Reading the interface between a minibinder and a thioredoxin-like protein

The target is a thioredoxin-like fold domain-containing protein from Alphaproteobacteria: MLKRISMAALLVAGLTGSALADPRLIMVEQPGCAYCAAWNDEIAPAYPNTAEGKFAPLMRADLRAGPPEGIEYARRVNFTPTFILVENNTEIARIEGYPGEDFFWPIFAKLLTDKSAFEPASN

The starting design is a minibinder of 63 residues: QKAYMTIKEAAKLMRLLRRKGIRFEAEPVVDEKDGQEAIRITLPPDEDKEGFVELYLAVLESD

Backbone model:
Amino acid sequence: MLKRISMAALLVAGLTGSALADPRLIMVEQPGCAYCAAWNDEIAPAYPNTAEGKFAPLMRADLRAGPPEGIEYARRVNFTPTFILVENNTEIARIEGYPGEDFFWPIFAKLLTDKSAFEPASN
Amino acid sequence: QKAYMTIKEAAKLMRLLRRKGIRFEAEPVVDEKDGQEAIRITLPPDEDKEGFVELYLAVLESD
């Protein structure tokens, strides 16, 4: 009885550490994509310095090359840009298109809060 | 402010925007290089931006 309780506690700790290991934002792009270029100009410079970007670091993928090694999309990607939020290398949400600079941040922050362990900054 | 999205998502969003009374313009666009078809939705600058975000998120979750 006592050993089973200790085993359960250890498993919970291991699972929580593993579950939080690798949130990533995958930008699926292709050459000549005008709205990919717009995101790269308007969002990308600031992204790694934001709480969102530190929580889910950017990874880029080519539309025609398919998912990066070890990554599982929930469905095919047919549109660029497509932003895929992955957790434990598995898609948990996506944004197909680019809603513009003013809307990207509130949409993405809400998506992170609803779908992941992300906690927005208090200030 | 301009949002670029798939035709399917744009159709869902436009129905919600009309129902909520949020004004918008919709413009079909095609990428000349690969023929990617999309809709560009534009809001007037003084329109309800918070309502737009709420409805956009609802469309994302409906798929």

Every structure and binding outcome described here is computed rather than measured.

The site on the target includes a patch formed by Tyr35, Phe79 and Pro81, a loop carrying Tyr98 and Pro99, and a helix presenting Phe103, Pro106, Ile107 and Lys110. The binder's strands meet the patch and the loop, while its second helix lies against the target's helix. Each mutant carries a replacement in the binder and is compared with the parent sequence, meaning the best design so far.

Does Tyr4Arg improve the binder's predicted affinity? No, predicted affinity drops. In the binder's first strand, Tyr4 rests against target Tyr35, Phe79 and Pro81, and its backbone hydrogen-bonds to that of target Tyr98. Arginine still reaches the aromatic rings but loses the proline contact and the backbone bond, and several contacts shift elsewhere. A flexible, charged side chain probably fits this patch less well than a ring.

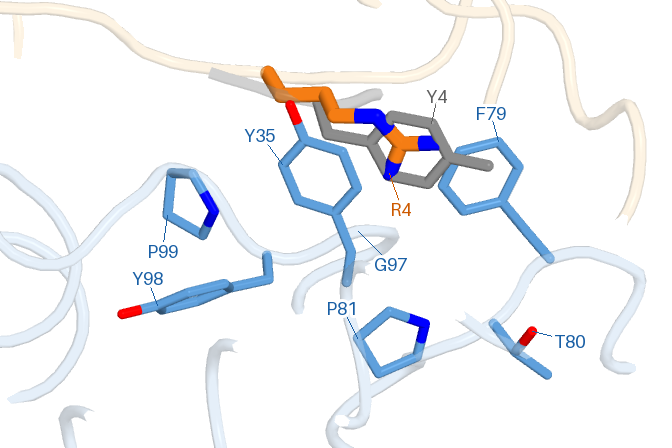
Tyr4Arg is shown near target Tyr35, Phe79, Pro81 and Tyr98, with the old side chain gray, the new one orange and the target's residues blue. Here and below, any dashes link polar atoms that lie close in one sampled model; the description keeps to bonds found in a majority of the models.

Should the Gln1Gly mutant be expected to bind worse than the parent sequence? No, it is predicted to bind better, and Gly1 is carried forward. Glutamine at the binder's amino terminus lies against target Asp102 and Phe103. Glycine only grazes them, while binder Tyr56 gains a contact with target Ile95. Removing the side chain may relieve crowding and let the binder settle.

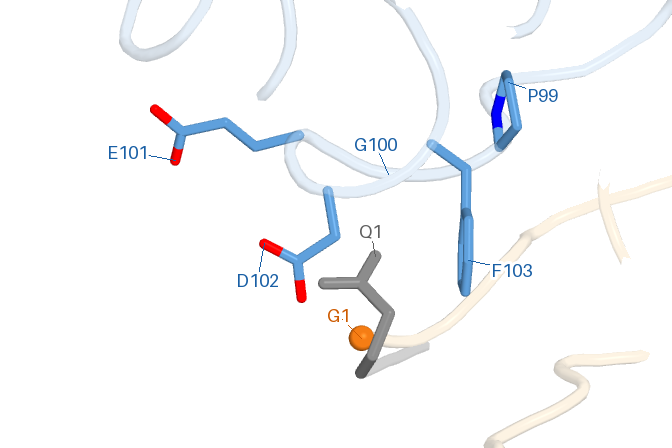
Gln1Gly is shown with target Pro99, Asp102 and Phe103.

With Gly1 in place, in what direction, if any, would Tyr4Arg move predicted binding? Sharply downward. Again the contact with target Pro81 and the backbone bond to target Tyr98 disappear. This time binder Asp34 and Arg40 also lose their hydrogen bonds to target Gln30 and Tyr35, respectively. A new salt bridge from binder Asp63 to target Arg75 apparently cannot compensate.

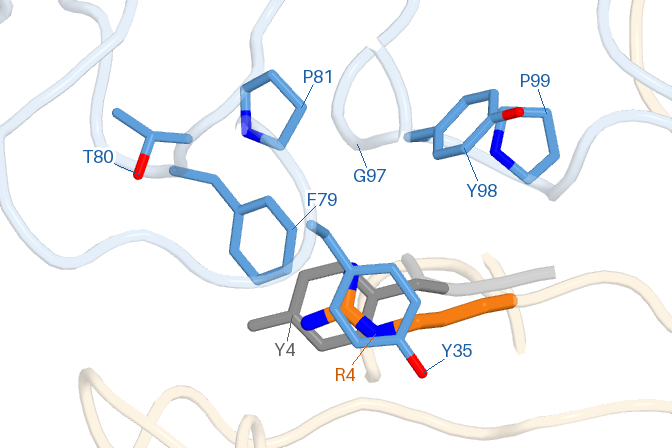
Tyr4Arg is shown with target Tyr35, Phe79, Pro81 and Tyr98.

If the Phe52Glu mutant were made, would it be expected to lose grip on the target? Yes, its predicted grip loosens greatly. Phe52, in the binder's second helix, sits against target Phe103. The glutamate mutant cannot be placed reliably on the target, so its contacts are unknown. A likely cause is the cost of bringing a charge against a nonpolar ring.

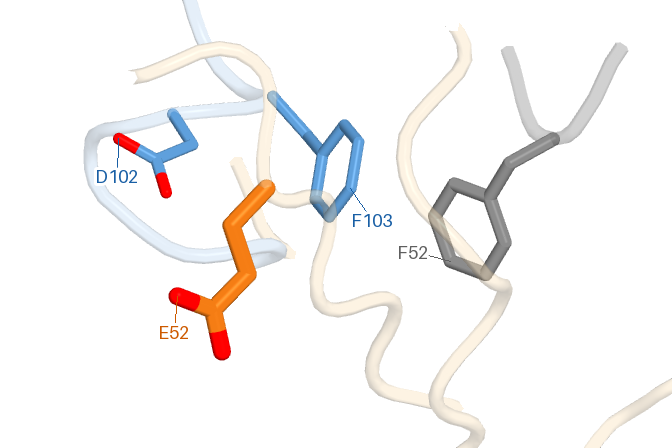
Phe52Glu, with the mutant laid onto the parent's pose, is shown near target Asp102 and Phe103.

Is Lys33Ile favourable or unfavourable for predicted binding? Neither; it looks neutral, and the parent sequence stays. Both side chains at this binder loop position touch target Gly32, which suggests that the contact does not depend on lysine's charge.

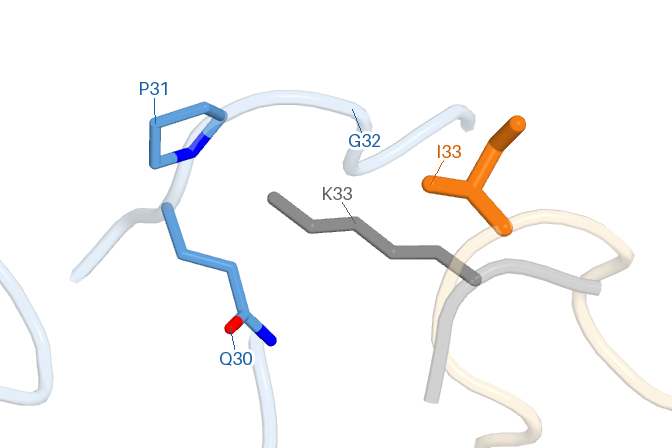
Lys33Ile is shown with target Gln30, Pro31 and Gly32.

Can you tell whether Lys49Pro improves computed affinity? It does not; computed affinity is steady, and Lys49 stays. Either residue, in the binder's second helix, contacts target Phe103. Proline often disrupts a helix, but it seems tolerated here, and its ring may supply the nonpolar surface that lysine's carbon chain offers.

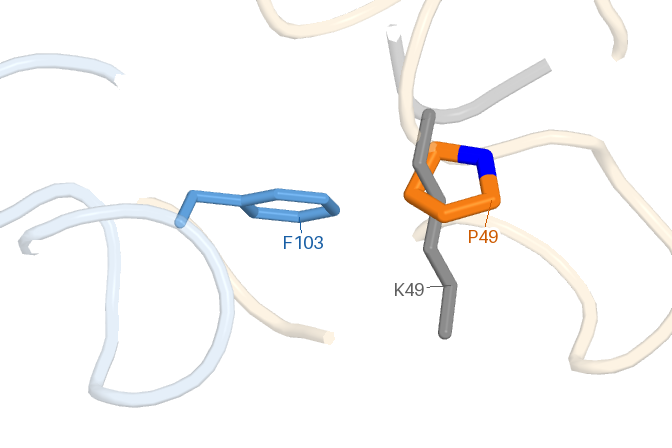
Lys49Pro is shown beside target Phe103.

Would you expect the Gly1His mutant to bind worse than the parent sequence? Yes, it is predicted to bind worse. Where glycine makes only faint contact, histidine presses against target Asp102 and Phe103 and hydrogen-bonds to the aspartate. Added contacts need not help: both glutamine and histidine rank below glycine, suggesting that bulk at this terminus costs more than it returns.

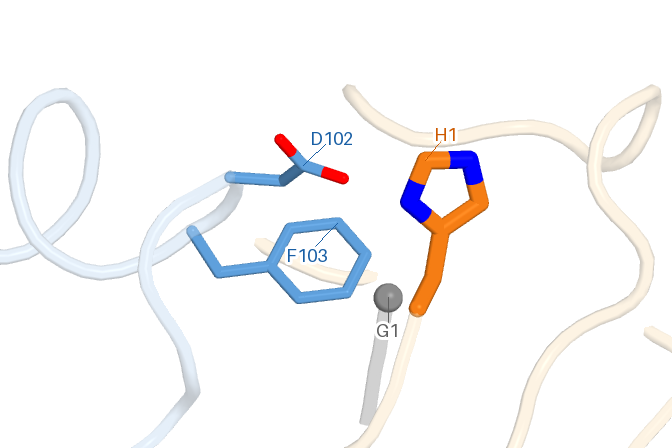
Gly1His is shown with target Asp102 and Phe103.

Which way, if at all, would Tyr4Phe move modelled binding? Downward. Phenylalanine keeps the packing against target Tyr35, Phe79 and Pro81 and the backbone bond to target Tyr98, so the contacts do not explain the drop. Since the side chains differ only by a hydroxyl group, that group presumably contributes something beyond the ring.

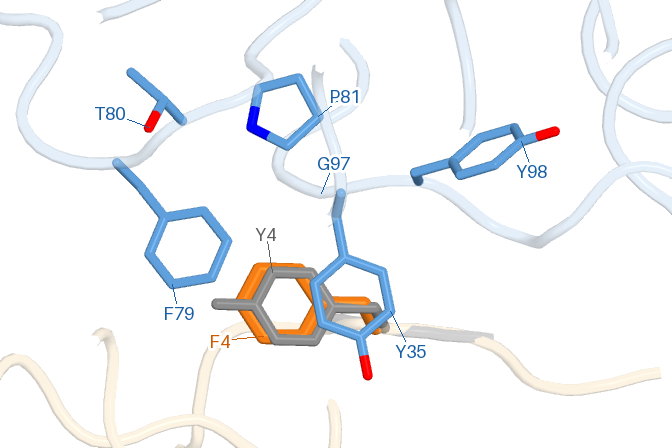
Tyr4Phe is shown with target Tyr35, Phe79, Pro81 and Tyr98.

Would Leu43Phe loosen the binder's predicted grip? Yes, it loosens in the model. From a binder loop, both leucine and phenylalanine reach target Phe103. The larger, stiffer ring may fit less comfortably, though the unchanged contacts offer no clear reason.

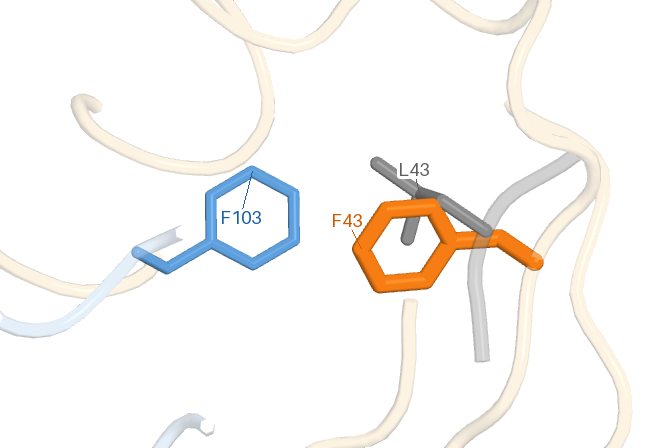
Leu43Phe is shown beside target Phe103.

Would you call Asp63Gln favourable or unfavourable for predicted binding? It is favourable, and Gln63 joins Gly1 in the parent sequence. Aspartate at the binder's carboxyl terminus has no lasting contact with the target. Glutamine just brushes target Arg75, while binder Tyr56 loses its contact with target Ile95. These small changes leave the gain unexplained.

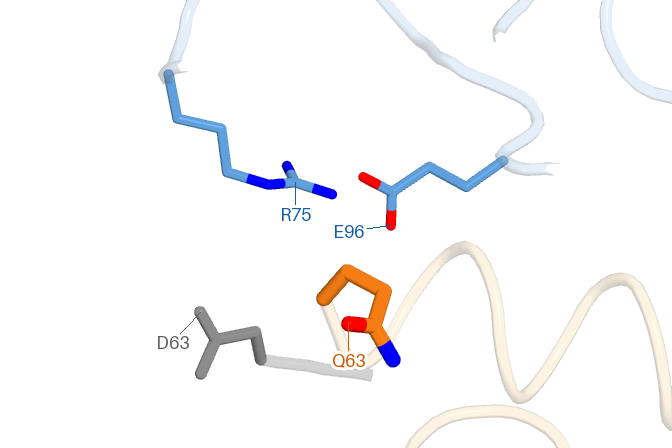
Asp63Gln, with the old binder laid onto the new pose, is shown near target Arg75 and Glu96.

Does Gln36Glu raise the expected affinity? No, expected affinity falls steeply. Gln36, in the binder's third strand, lies on target Phe79 and hydrogen-bonds to the backbone of target Thr80. With glutamate, no trustworthy bound arrangement emerges. Glutamate has nearly the same shape, so its charge or its inability to donate a hydrogen bond is the probable cause.

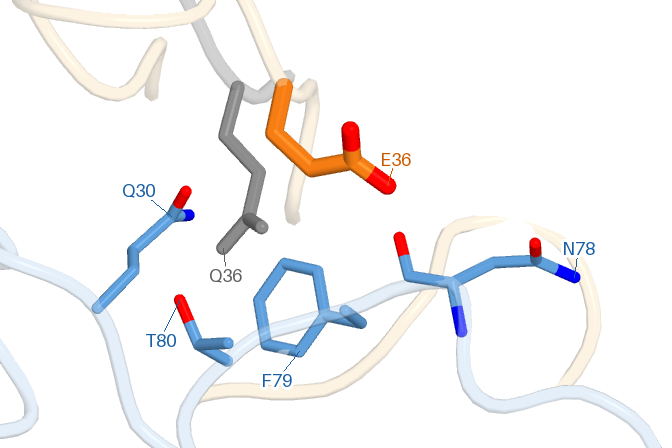
Gln36Glu is shown with target Gln30, Asn78, Phe79 and Thr80.

Is the Phe52Met mutant predicted to bind worse than the parent sequence? Yes, far worse. Methionine still meets target Phe103, but the neighbouring binder Val53 loses contact with target Ile107. Taken with the glutamate result, this suggests that a nonpolar side chain is not enough and that the shape of the phenylalanine ring helps seat the helix.

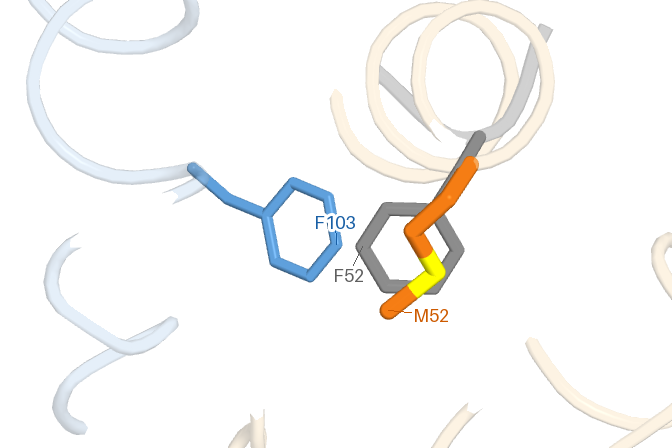
Phe52Met is shown beside target Phe103.

In what direction, if any, does Leu57Gln shift computed binding? Far downward. Leucine and glutamine, in the binder's second helix, both lie against target Lys110, so the contact alone does not account for the loss. Leucine plausibly suits the nonpolar stem of that lysine, whereas a polar amide would give up water for little return.

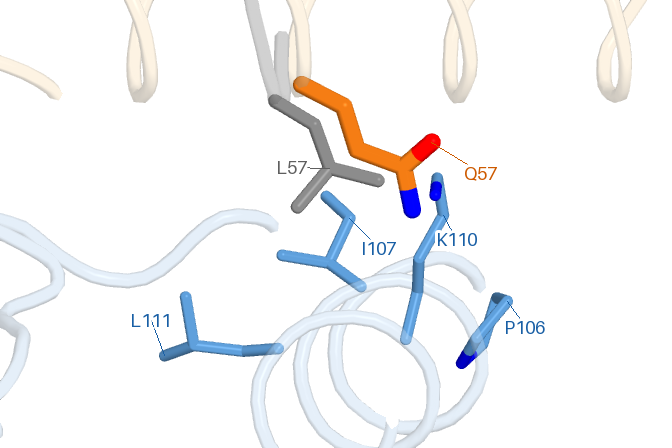
Leu57Gln is shown with target Pro106, Ile107, Lys110 and Leu111.

If the Asp34Thr mutant were made, would you expect its grip to slacken? No, its predicted grip tightens, and Thr34 is carried forward with Gly1 and Gln63. Aspartate in this binder loop hydrogen-bonds to target Gln30. Threonine trades that bond for packing against target Gln30 and Gly32. A small, uncharged side chain may nestle against this target loop more easily than a strongly hydrated carboxylate.

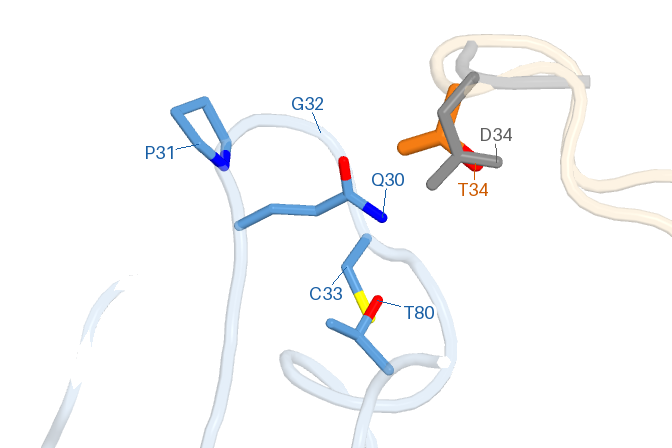
Asp34Thr is shown with target Gln30, Pro31, Gly32 and Cys33.

Is Asp31His predicted to help or hinder binding? It is predicted to hinder it greatly. Asp31, in the binder's second strand, hydrogen-bonds to the backbone of target Ala34. Histidine keeps such a bond and adds packing against target Ala34 and Tyr35, but binder Tyr4 loses target Pro81 and binder Thr34 loses target Gly32. The bulkier ring seems to gain its contacts at the expense of others.

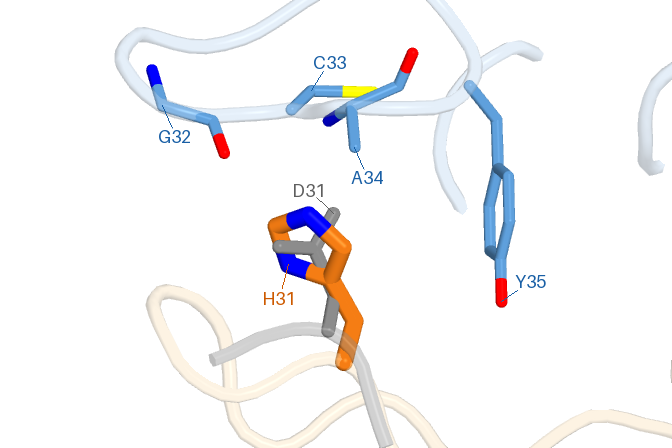
Asp31His is shown with target Gly32, Cys33, Ala34 and Tyr35.

Could Glu37Tyr improve predicted affinity? No, predicted affinity drops. Glutamate in the binder's third strand only skims target Phe79, and tyrosine skims both that residue and target Tyr35. Binder Val29 and Asp31 gain contacts around target Ala34 and Tyr35, but binder Tyr4 loses target Phe79 and Pro81, and binder Thr34 loses target Gly32. The replacement may act indirectly, by shifting how the strands sit.

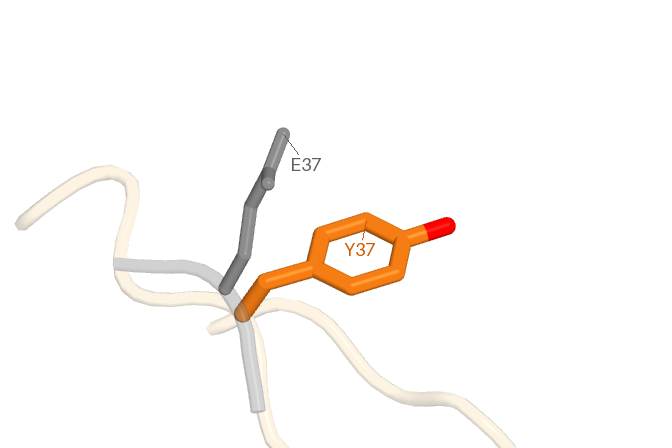
Glu37Tyr is shown with no target residue close enough to be drawn.

The best design of the series is Gln1Gly + Asp34Thr + Asp63Gln, which has a confidently modelled interface and is predicted to bind far better than the start: GKAYMTIKEAAKLMRLLRRKGIRFEAEPVVDEKTGQEAIRITLPPDEDKEGFVELYLAVLESQ

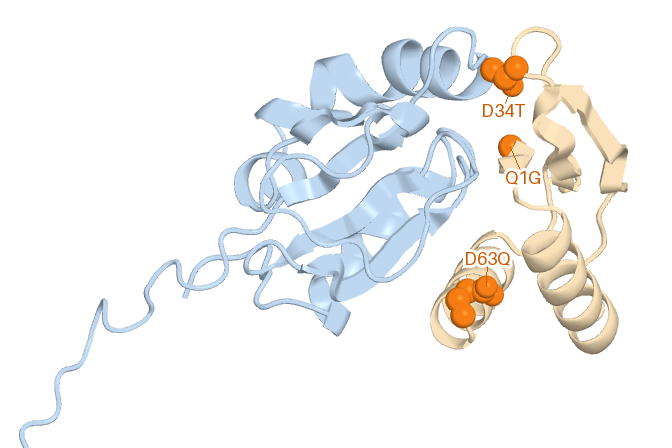
The whole final complex is shown with the target pale blue, the binder pale orange and the side chains that differ from the start as orange spheres.

For this target, the predictions favour a binder that fits closely around its aromatic residues. At target Tyr35, Phe79 and Pro81, they favour tyrosine at binder position 4, with its backbone bonded to target Tyr98, and a neutral amide at binder position 36 reaching the backbone of target Thr80. Along the target's helix, they favour the aromatic ring of binder Phe52 and the aliphatic side chains of binder Leu43 and Leu57. Binder Val53, Tyr56 and Leu60 extend this nonpolar face, although no mutant tests them.

At the binder's edges, the predictions prefer glycine at position 1, aspartate over histidine at 31, and uncharged threonine and glutamine over aspartate at 34 and 63, while positions 33 and 49 tolerate the replacements tried. They argue against charge at binder positions 4, 36 and 52, a polar side chain at 57, and extra bulk at 1, 31, 37 and 43, even where that bulk brings new contacts.